Interviewer: The target is a response regulator from a Chloroflexota bacterium, possibly one domain of it: MRRILLVEDDAEAVRMLGYALRENGYEVAEAATGHLALAQVARRDPDLILLDLFLSGGMNGGEFLAQYRRAGGRAKVIVISGAARADPIARDLVVDEFVGKPFDLERLLESVRRFAYG
The starting binder is a nanobody, numbered sequentially along its chain: QVQLVESGGGLVQAGGSLRLSCAASGRTSSILTMGWFRQAPGKEREFVAAILRFGDTTYYADSVKGRFTISRDNAKNTVYLQMNSLKPEDTAVYYCAADTIYSGEDTYDNPNYWGQGTQVTVSS

Predicted complex (target, then binder):
């Protein structure tokens, strides 16, 4: 079973995405802040991270990713952007895919399958 | 790629009841919301009811509140519309709809998948 870390501070988004991912056969861990995400990856490294760059709680998604990679983290990363287009800070990140909001969940699930197993 | 097939339409006298069904197939795990719209002759298609795939939240147009009930059976990937106390103004083609688009806002009235429609006719 592939493991996904969902890093997202919107509780409704987490509930909906978490349910959809679990229904598609993934084990899902959830983190509402960058600090909680770091704690999660320290316990168990995931196969894939779904990462919102614009997080509340003092650490944005880019800062989380930088720290994760510096600590040797090697999970695949799909970034989910909350704005109509990617923030310039996101352009310097080395990630496997960017997905803008709004997004088609069908398309996101296709990308998850590609990077969780590929 | 989601397919939606409606059933249960027909002719009914005012004050009567009908139950519409909509079976979803294909990539149903991508569905966030399912619901019903209707279109009377010469009018624009209008929202009737919606239900979230993940949870118990339902939404209704004011014109049908208290008379119509939307429900789901996730094991069958099916939603139902129980229509009670029908009025001639409920006469329309009823369309099942599904939304797989996540926007972070409540957009249940702009779905991206549609059924073929089922006719409901309420005679006075």
């Amino acid at each position: 079973m592939r493991r996904i870390l969902l890093v997202e501070d919107d509780a409704e988004a987490v509930r909906m995405l978490g349910y959809a991912l679990r229904e598609n056969g993934y084990e899902v861990a959830e983190a509402a802040t960058g600090h909680l995400a770091l704690a999660q990856v320290a316990r168990r490294d995931p196969d894939l991270i779904l990462l919102d760059l614009f997080l509340s709680g003092g650490m944005n998604g880019g800062e989380f990713l930088a720290q994760y990679r510096r600590a040797g983290g090697r999970a695949k990363v799909i970034v989910i952007s909350g704005a109509a287009r990617a923030d310039p800070i996101a352009r310097d990140l080395v990630v496997d895919e960017f997905v803008g909001k709004p997004f088609d969940l069908e398309r996101l699930l296709e990308s998850v399958r590609r990077f969780a197993y590929g | 790629q989601v397919q939606l097939v409606e059933s249960g339409g027909g002719l009914v006298q005012a004050g009567g009841s009908l139950r519409l069904s909509c079976a979803a197939s294909g990539r149903t795990s991508s569905i966030l919301t399912m619901g019903w719209f209707r279109q009377a002759p010469g009018k624009e298609r209008e929202f009737v009811a919606a239900i979230l795939r993940f949870g118990d939240t339902t939404y209704y147009a004011d014109s049908v509140k208290g008379r119509f009930t939307i429900s789901r059976d996730n094991a069958k990937n099916t939603v139902y519309l129980q229509m009670n106390s029908l009025k001639p103004e409920d006469t329309a083609v009823y369309y099942c709809a599904a939304d797989t688009i996540y926007s972070g806002e409540d957009t249940y009235d702009n779905p991206n998948y549609w059924g073929q429609g089922t006719q409901v006719t309420v005679s006075s």
Where does it sit?

Designer: On two helical stretches of the target, Glu12 to Asn24 and Leu105 to Glu110, and the loop from Pro102 to Asp104. The surface mixes greasy residues, such as Met16 and Leu105, with acidic ones, such as Glu23 and Glu106. These structures and outcomes are all computed, so experiments could disagree.

Interviewer: Start with CDR1. Would you expect R27V to destabilise the complex?

Designer: No, predicted stability stays about the same, so the parent sequence is unchanged. The binder's Arg27 packs on the target's Glu106 and Glu110 and forms salt bridges with both. Val27 keeps only packing on Glu106. The lost charge pairing seems to matter little overall, perhaps because salt bridges at a surface often add little net stability.

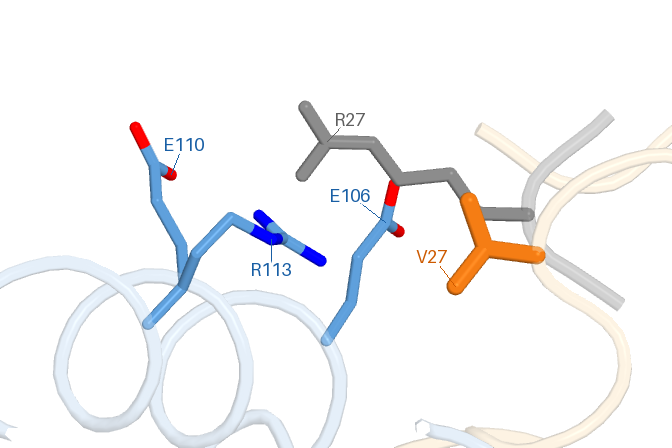
Close-up of R27V, with the old side chain gray, the new one orange and target residues Glu106, Glu110 and Arg113 blue. Dashes in these pictures mark polar contacts in a single prediction; the text follows the consensus of the predictions, so the two can differ.

Interviewer: In CDR3, what is the expected binding outcome of N112D?

Designer: Probably much diminished binding, so Asn112 stays. In the parent sequence it makes only slight contact with the target's Asp104, and the model can't place the Asp112 mutant with confidence. A likely reason is charge: the swap sets a negative side chain near an acidic target residue.

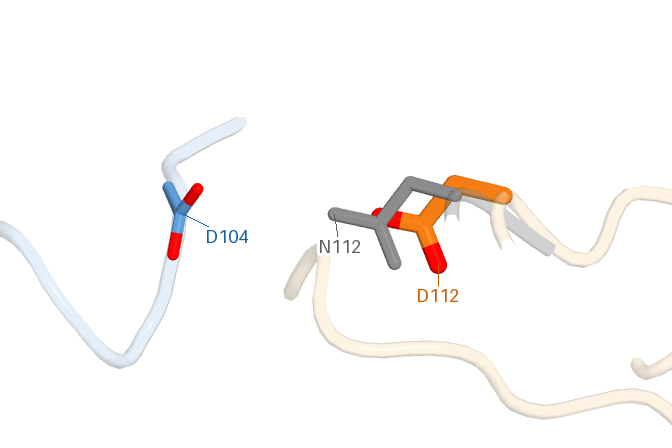
Close-up of N112D beside the target's Asp104.

Interviewer: Does I101W, also in CDR3, make the association less stable?

Designer: Yes, it is predicted to be less stable, and the swap is dropped. The binder's Ile101 packs on the target's Phe103 and Asp104. With Trp101 the model settles on no reliable arrangement, so there are no new contacts to read. The far larger side chain may simply not fit there.

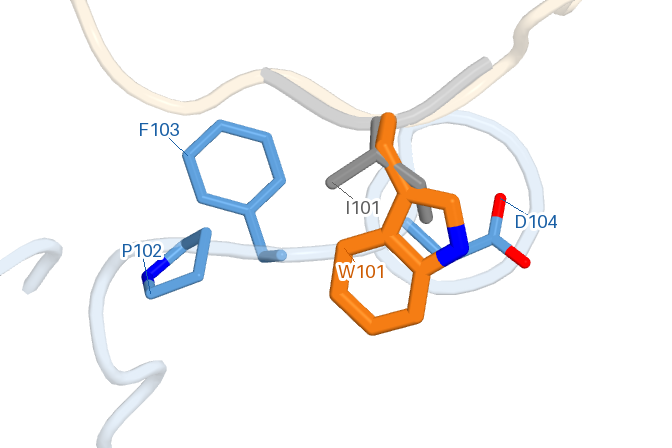
Close-up of I101W with the target's Pro102, Phe103 and Asp104.

Interviewer: Next door, how does Y102V affect the favourability of binding?

Designer: It goes down sharply, by prediction, and Tyr102 is kept. That residue packs on the target's Ala13, Met16, Lys101 and Phe103, and its backbone hydrogen-bonds with the backbone of Phe103. Val102 leaves the complex without a trustworthy pose. The probable cause is the loss of a broad aromatic ring from a largely greasy patch.

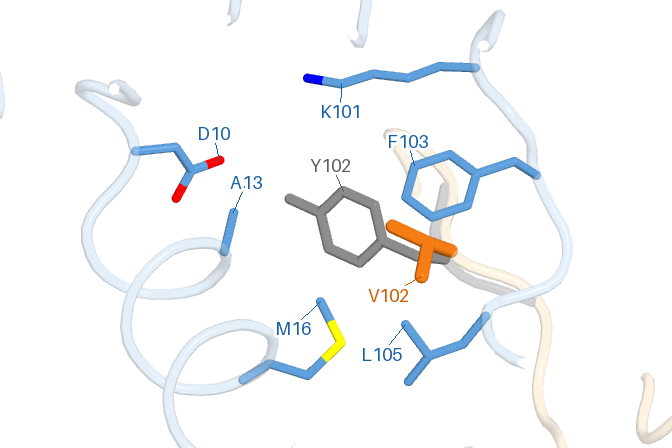
Close-up of Y102V with the target's Asp10, Ala13, Met16, Lys101, Phe103 and Leu105.

Interviewer: Back at position 101, would you expect I101G to destabilise the complex?

Designer: Yes, a large destabilisation is predicted, so Ile101 remains. Gly101 has no side chain to replace the packing on the target's Phe103 and Asp104, which probably explains the result. The model offers no dependable pose for this mutant either.

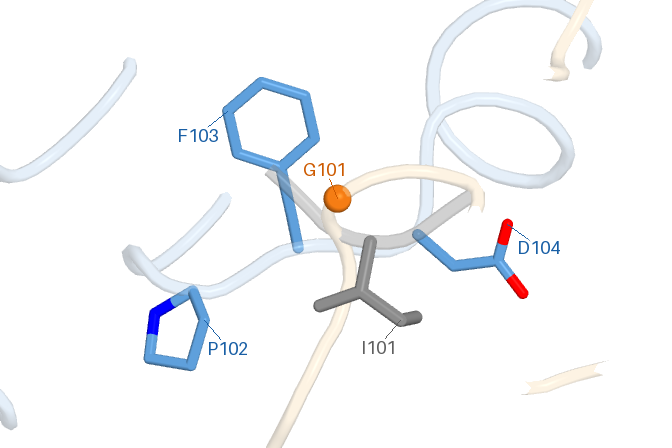
Close-up of I101G, laid onto the earlier design's pose, with the target's Pro102, Phe103 and Asp104.

Interviewer: Now a double mutant, L32I + Y102W, in CDR1 and CDR3. What is the expected binding outcome?

Designer: Probably improved binding, and both swaps enter the parent sequence. Ile32 packs on the target's Met16 and Leu105, just as Leu32 does. Trp102 keeps the contacts with Ala13, Met16 and Phe103, including the backbone pairing, but trades Lys101 for Glu12. The larger aromatic surface may help, though the swaps come together and the gain can't be assigned to either.

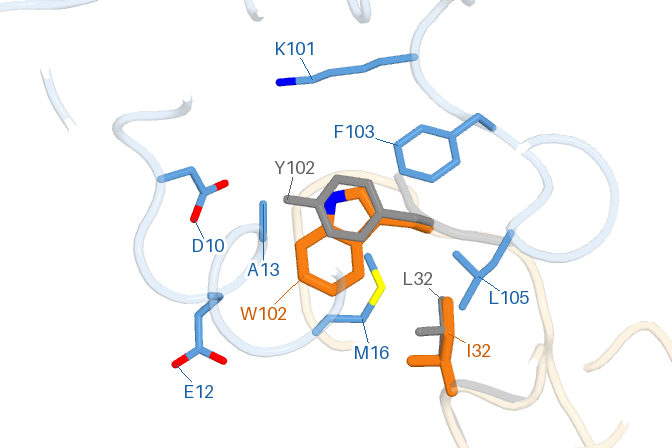
Close-up of L32I + Y102W with the target's Asp10, Glu12, Ala13, Met16, Lys101, Phe103 and Leu105.

Interviewer: With Trp102 in place, does W102D make the association less stable?

Designer: Yes, much less stable, according to the model, so Trp102 stays. Asp102 gives up the aromatic packing on Ala13, Met16 and Phe103 and brings a negative charge near the target's Glu12. Either could be to blame, and the predicted pose is too uncertain to separate them.

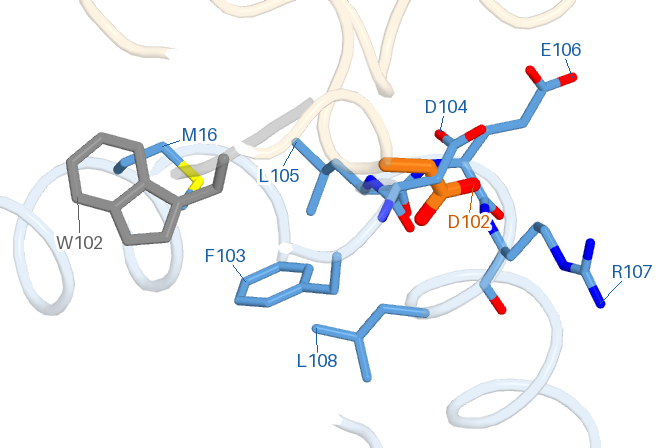
Close-up of W102D, laid onto the earlier design's pose, with the target's Met16 and Phe103 to Leu108.

Interviewer: What about a neutral polar side chain? How does W102Q affect the favourability of binding?

Designer: It is predicted to fall steeply, and the swap is not kept. Gln102 carries no charge, so repulsion can't be the whole story at this position. It is polar and lacks a ring, a poor substitute for Trp102 against Met16 and Phe103. Again, the model finds no pose it trusts.

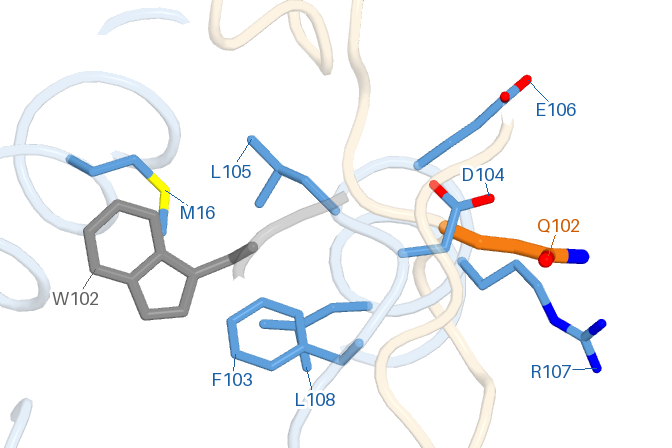
Close-up of W102Q, laid onto the earlier design's pose, with the target's Met16 and Phe103 to Leu108.

Interviewer: Then a greasy one. Would you expect W102I to destabilise the complex?

Designer: Yes, strongly, on the model's estimate, and Trp102 holds its place. Ile102 is hydrophobic, yet the confident pose disappears. Greasiness alone seems insufficient here; the size and aromatic character of Trp102 probably count too.

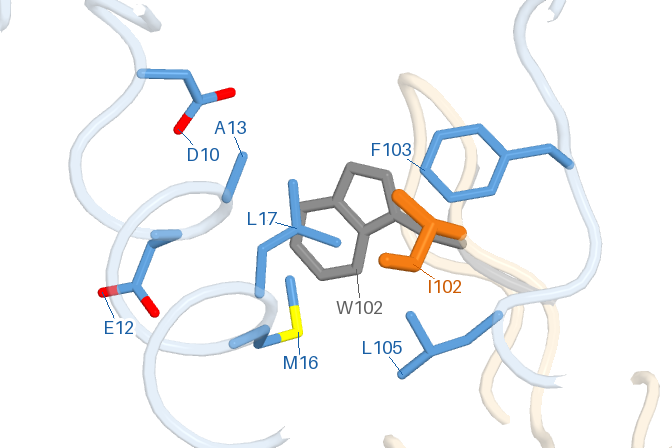
Close-up of W102I with the target's Asp10, Glu12, Ala13, Met16, Leu17, Phe103 and Leu105.

Interviewer: Leucine branches differently. What is the expected binding outcome of W102L?

Designer: Probably greatly diminished binding, so the parent sequence stands. Leu102 is also greasy but ringless, and the model can't settle its pose. Changing the branching doesn't rescue the site, which fits the idea that an aromatic side chain is needed against the target's Ala13, Met16 and Phe103.

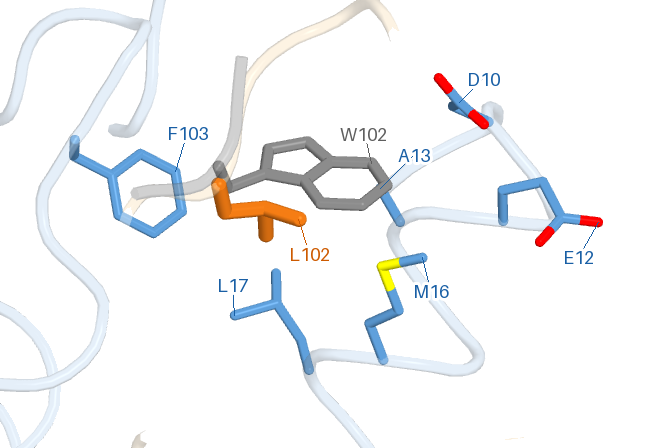
Close-up of W102L with the target's Asp10, Glu12, Ala13, Met16, Leu17 and Phe103.

Interviewer: In CDR1, does S30R make the association less stable?

Designer: Yes, far less stable, the prediction says, and Ser30 is retained. Ser30 packs on the target's Glu106, so a positive Arg30 might look attractive on charge alone. Instead, confidence in the pose is lost. The contacts don't explain why, though the much bulkier side chain may be hard to fit.

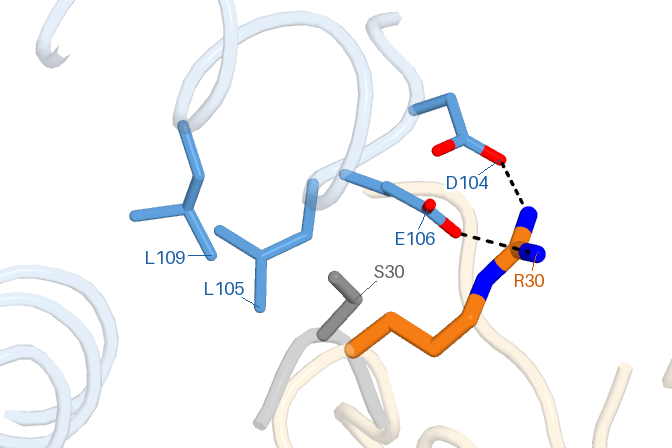
Close-up of S30R with the target's Asp104, Leu105, Glu106 and Leu109.

Interviewer: At position 101 again, how does I101S affect the favourability of binding?

Designer: It drops heavily in the model, and Ile101 stays. Ser101 only grazes the target's Phe103 and Asp104, where Ile101 packs on them. Elsewhere, the binder's Arg27 loses its salt bridge with Glu106. The small, polar side chain probably supplies too little greasy contact.

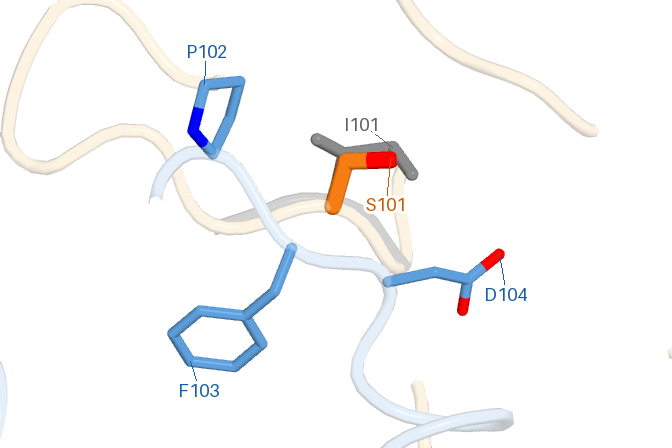
Close-up of I101S with the target's Pro102, Phe103 and Asp104.

Interviewer: Moving to CDR2, would you expect F54Y to destabilise the complex?

Designer: No, the complex is likely stabilised, and Tyr54 joins the parent sequence. Phe54 packs on the target's Arg15, Met16 and Tyr19; Tyr54 packs on Met16, Tyr19 and Ala20. The ring is kept and a hydroxyl added, but no new hydrogen bond appears, so the contacts don't really account for the gain.

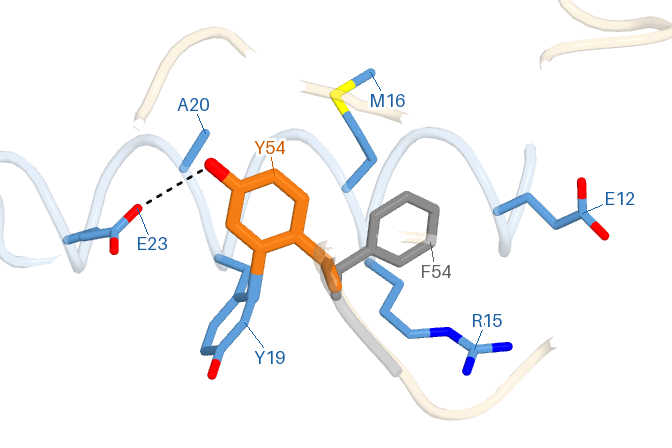
Close-up of F54Y with the target's Glu12, Arg15, Met16, Tyr19, Ala20 and Glu23.

Interviewer: In CDR1, what is the expected binding outcome of S29A?

Designer: Probably far weaker binding, so Ser29 remains. Ser29 hydrogen-bonds to the target's Asn24. Ala29 has no hydroxyl to do that, and makes only faint contact with Ala20, Asn24, Leu105 and Leu109. The lost hydrogen bond is the likeliest reason.

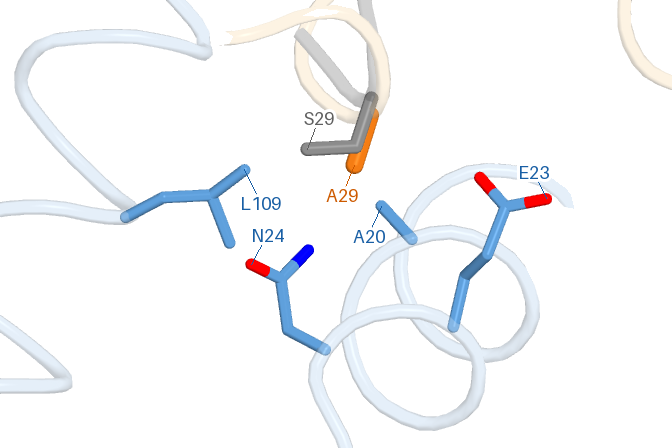
Close-up of S29A with the target's Ala20, Glu23, Asn24 and Leu109.

Interviewer: Beside Tyr54, does G55S make the association less stable?

Designer: No, it is predicted to become much more stable, and Ser55 is carried forward. Gly55 has no steady contact with the target, and Ser55 merely brushes Arg15. The clearer change is next door, where Tyr54 gains packing on Glu12 and a hydrogen bond to it. The benefit may therefore be largely indirect.

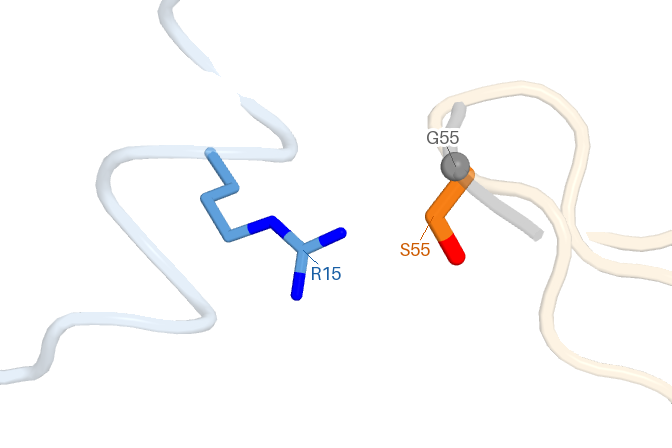
Close-up of G55S beside the target's Arg15.

Interviewer: So which sequence is the overall best?

Designer: The G55S mutant, which carries L32I, F54Y, G55S and Y102W and is predicted to bind far better than the starting nanobody: QVQLVESGGGLVQAGGSLRLSCAASGRTSSIITMGWFRQAPGKEREFVAAILRYSDTTYYADSVKGRFTISRDNAKNTVYLQMNSLKPEDTAVYYCAADTIWSGEDTYDNPNYWGQGTQVTVSS

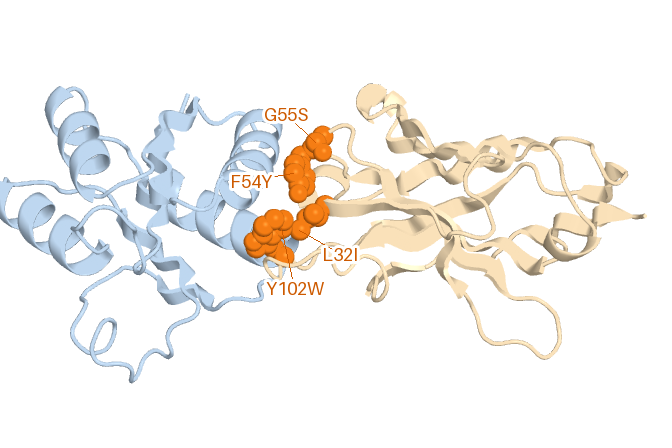
The whole final complex, target pale blue and binder pale orange, with the changed side chains as orange spheres.

Interviewer: What does this target want from a binder?

Designer: The predictions favor a large aromatic at 102, against the target's Ala13, Met16 and Phe103. Tyr works and Trp may be better, though it arrives with L32I; Val, Ile, Leu, Gln and Asp all fail. Position 101 wants a mid-sized greasy side chain such as Ile, since Gly and Ser are too small and Trp seems too big.

In CDR1, keep Ser29 for its hydrogen bond to Asn24, and avoid Arg at 30. Position 32 accepts Leu or Ile against Met16 and Leu105. Arg27 looks replaceable, at least by Val in the starting design.

In CDR2, Tyr54 beside Ser55 is favored, reaching Glu12 as well as Met16 and Tyr19. Arg53 pairs with Glu23 in the model, but no swap tests it. Finally, avoid adding negative charge near Asp104, as N112D does.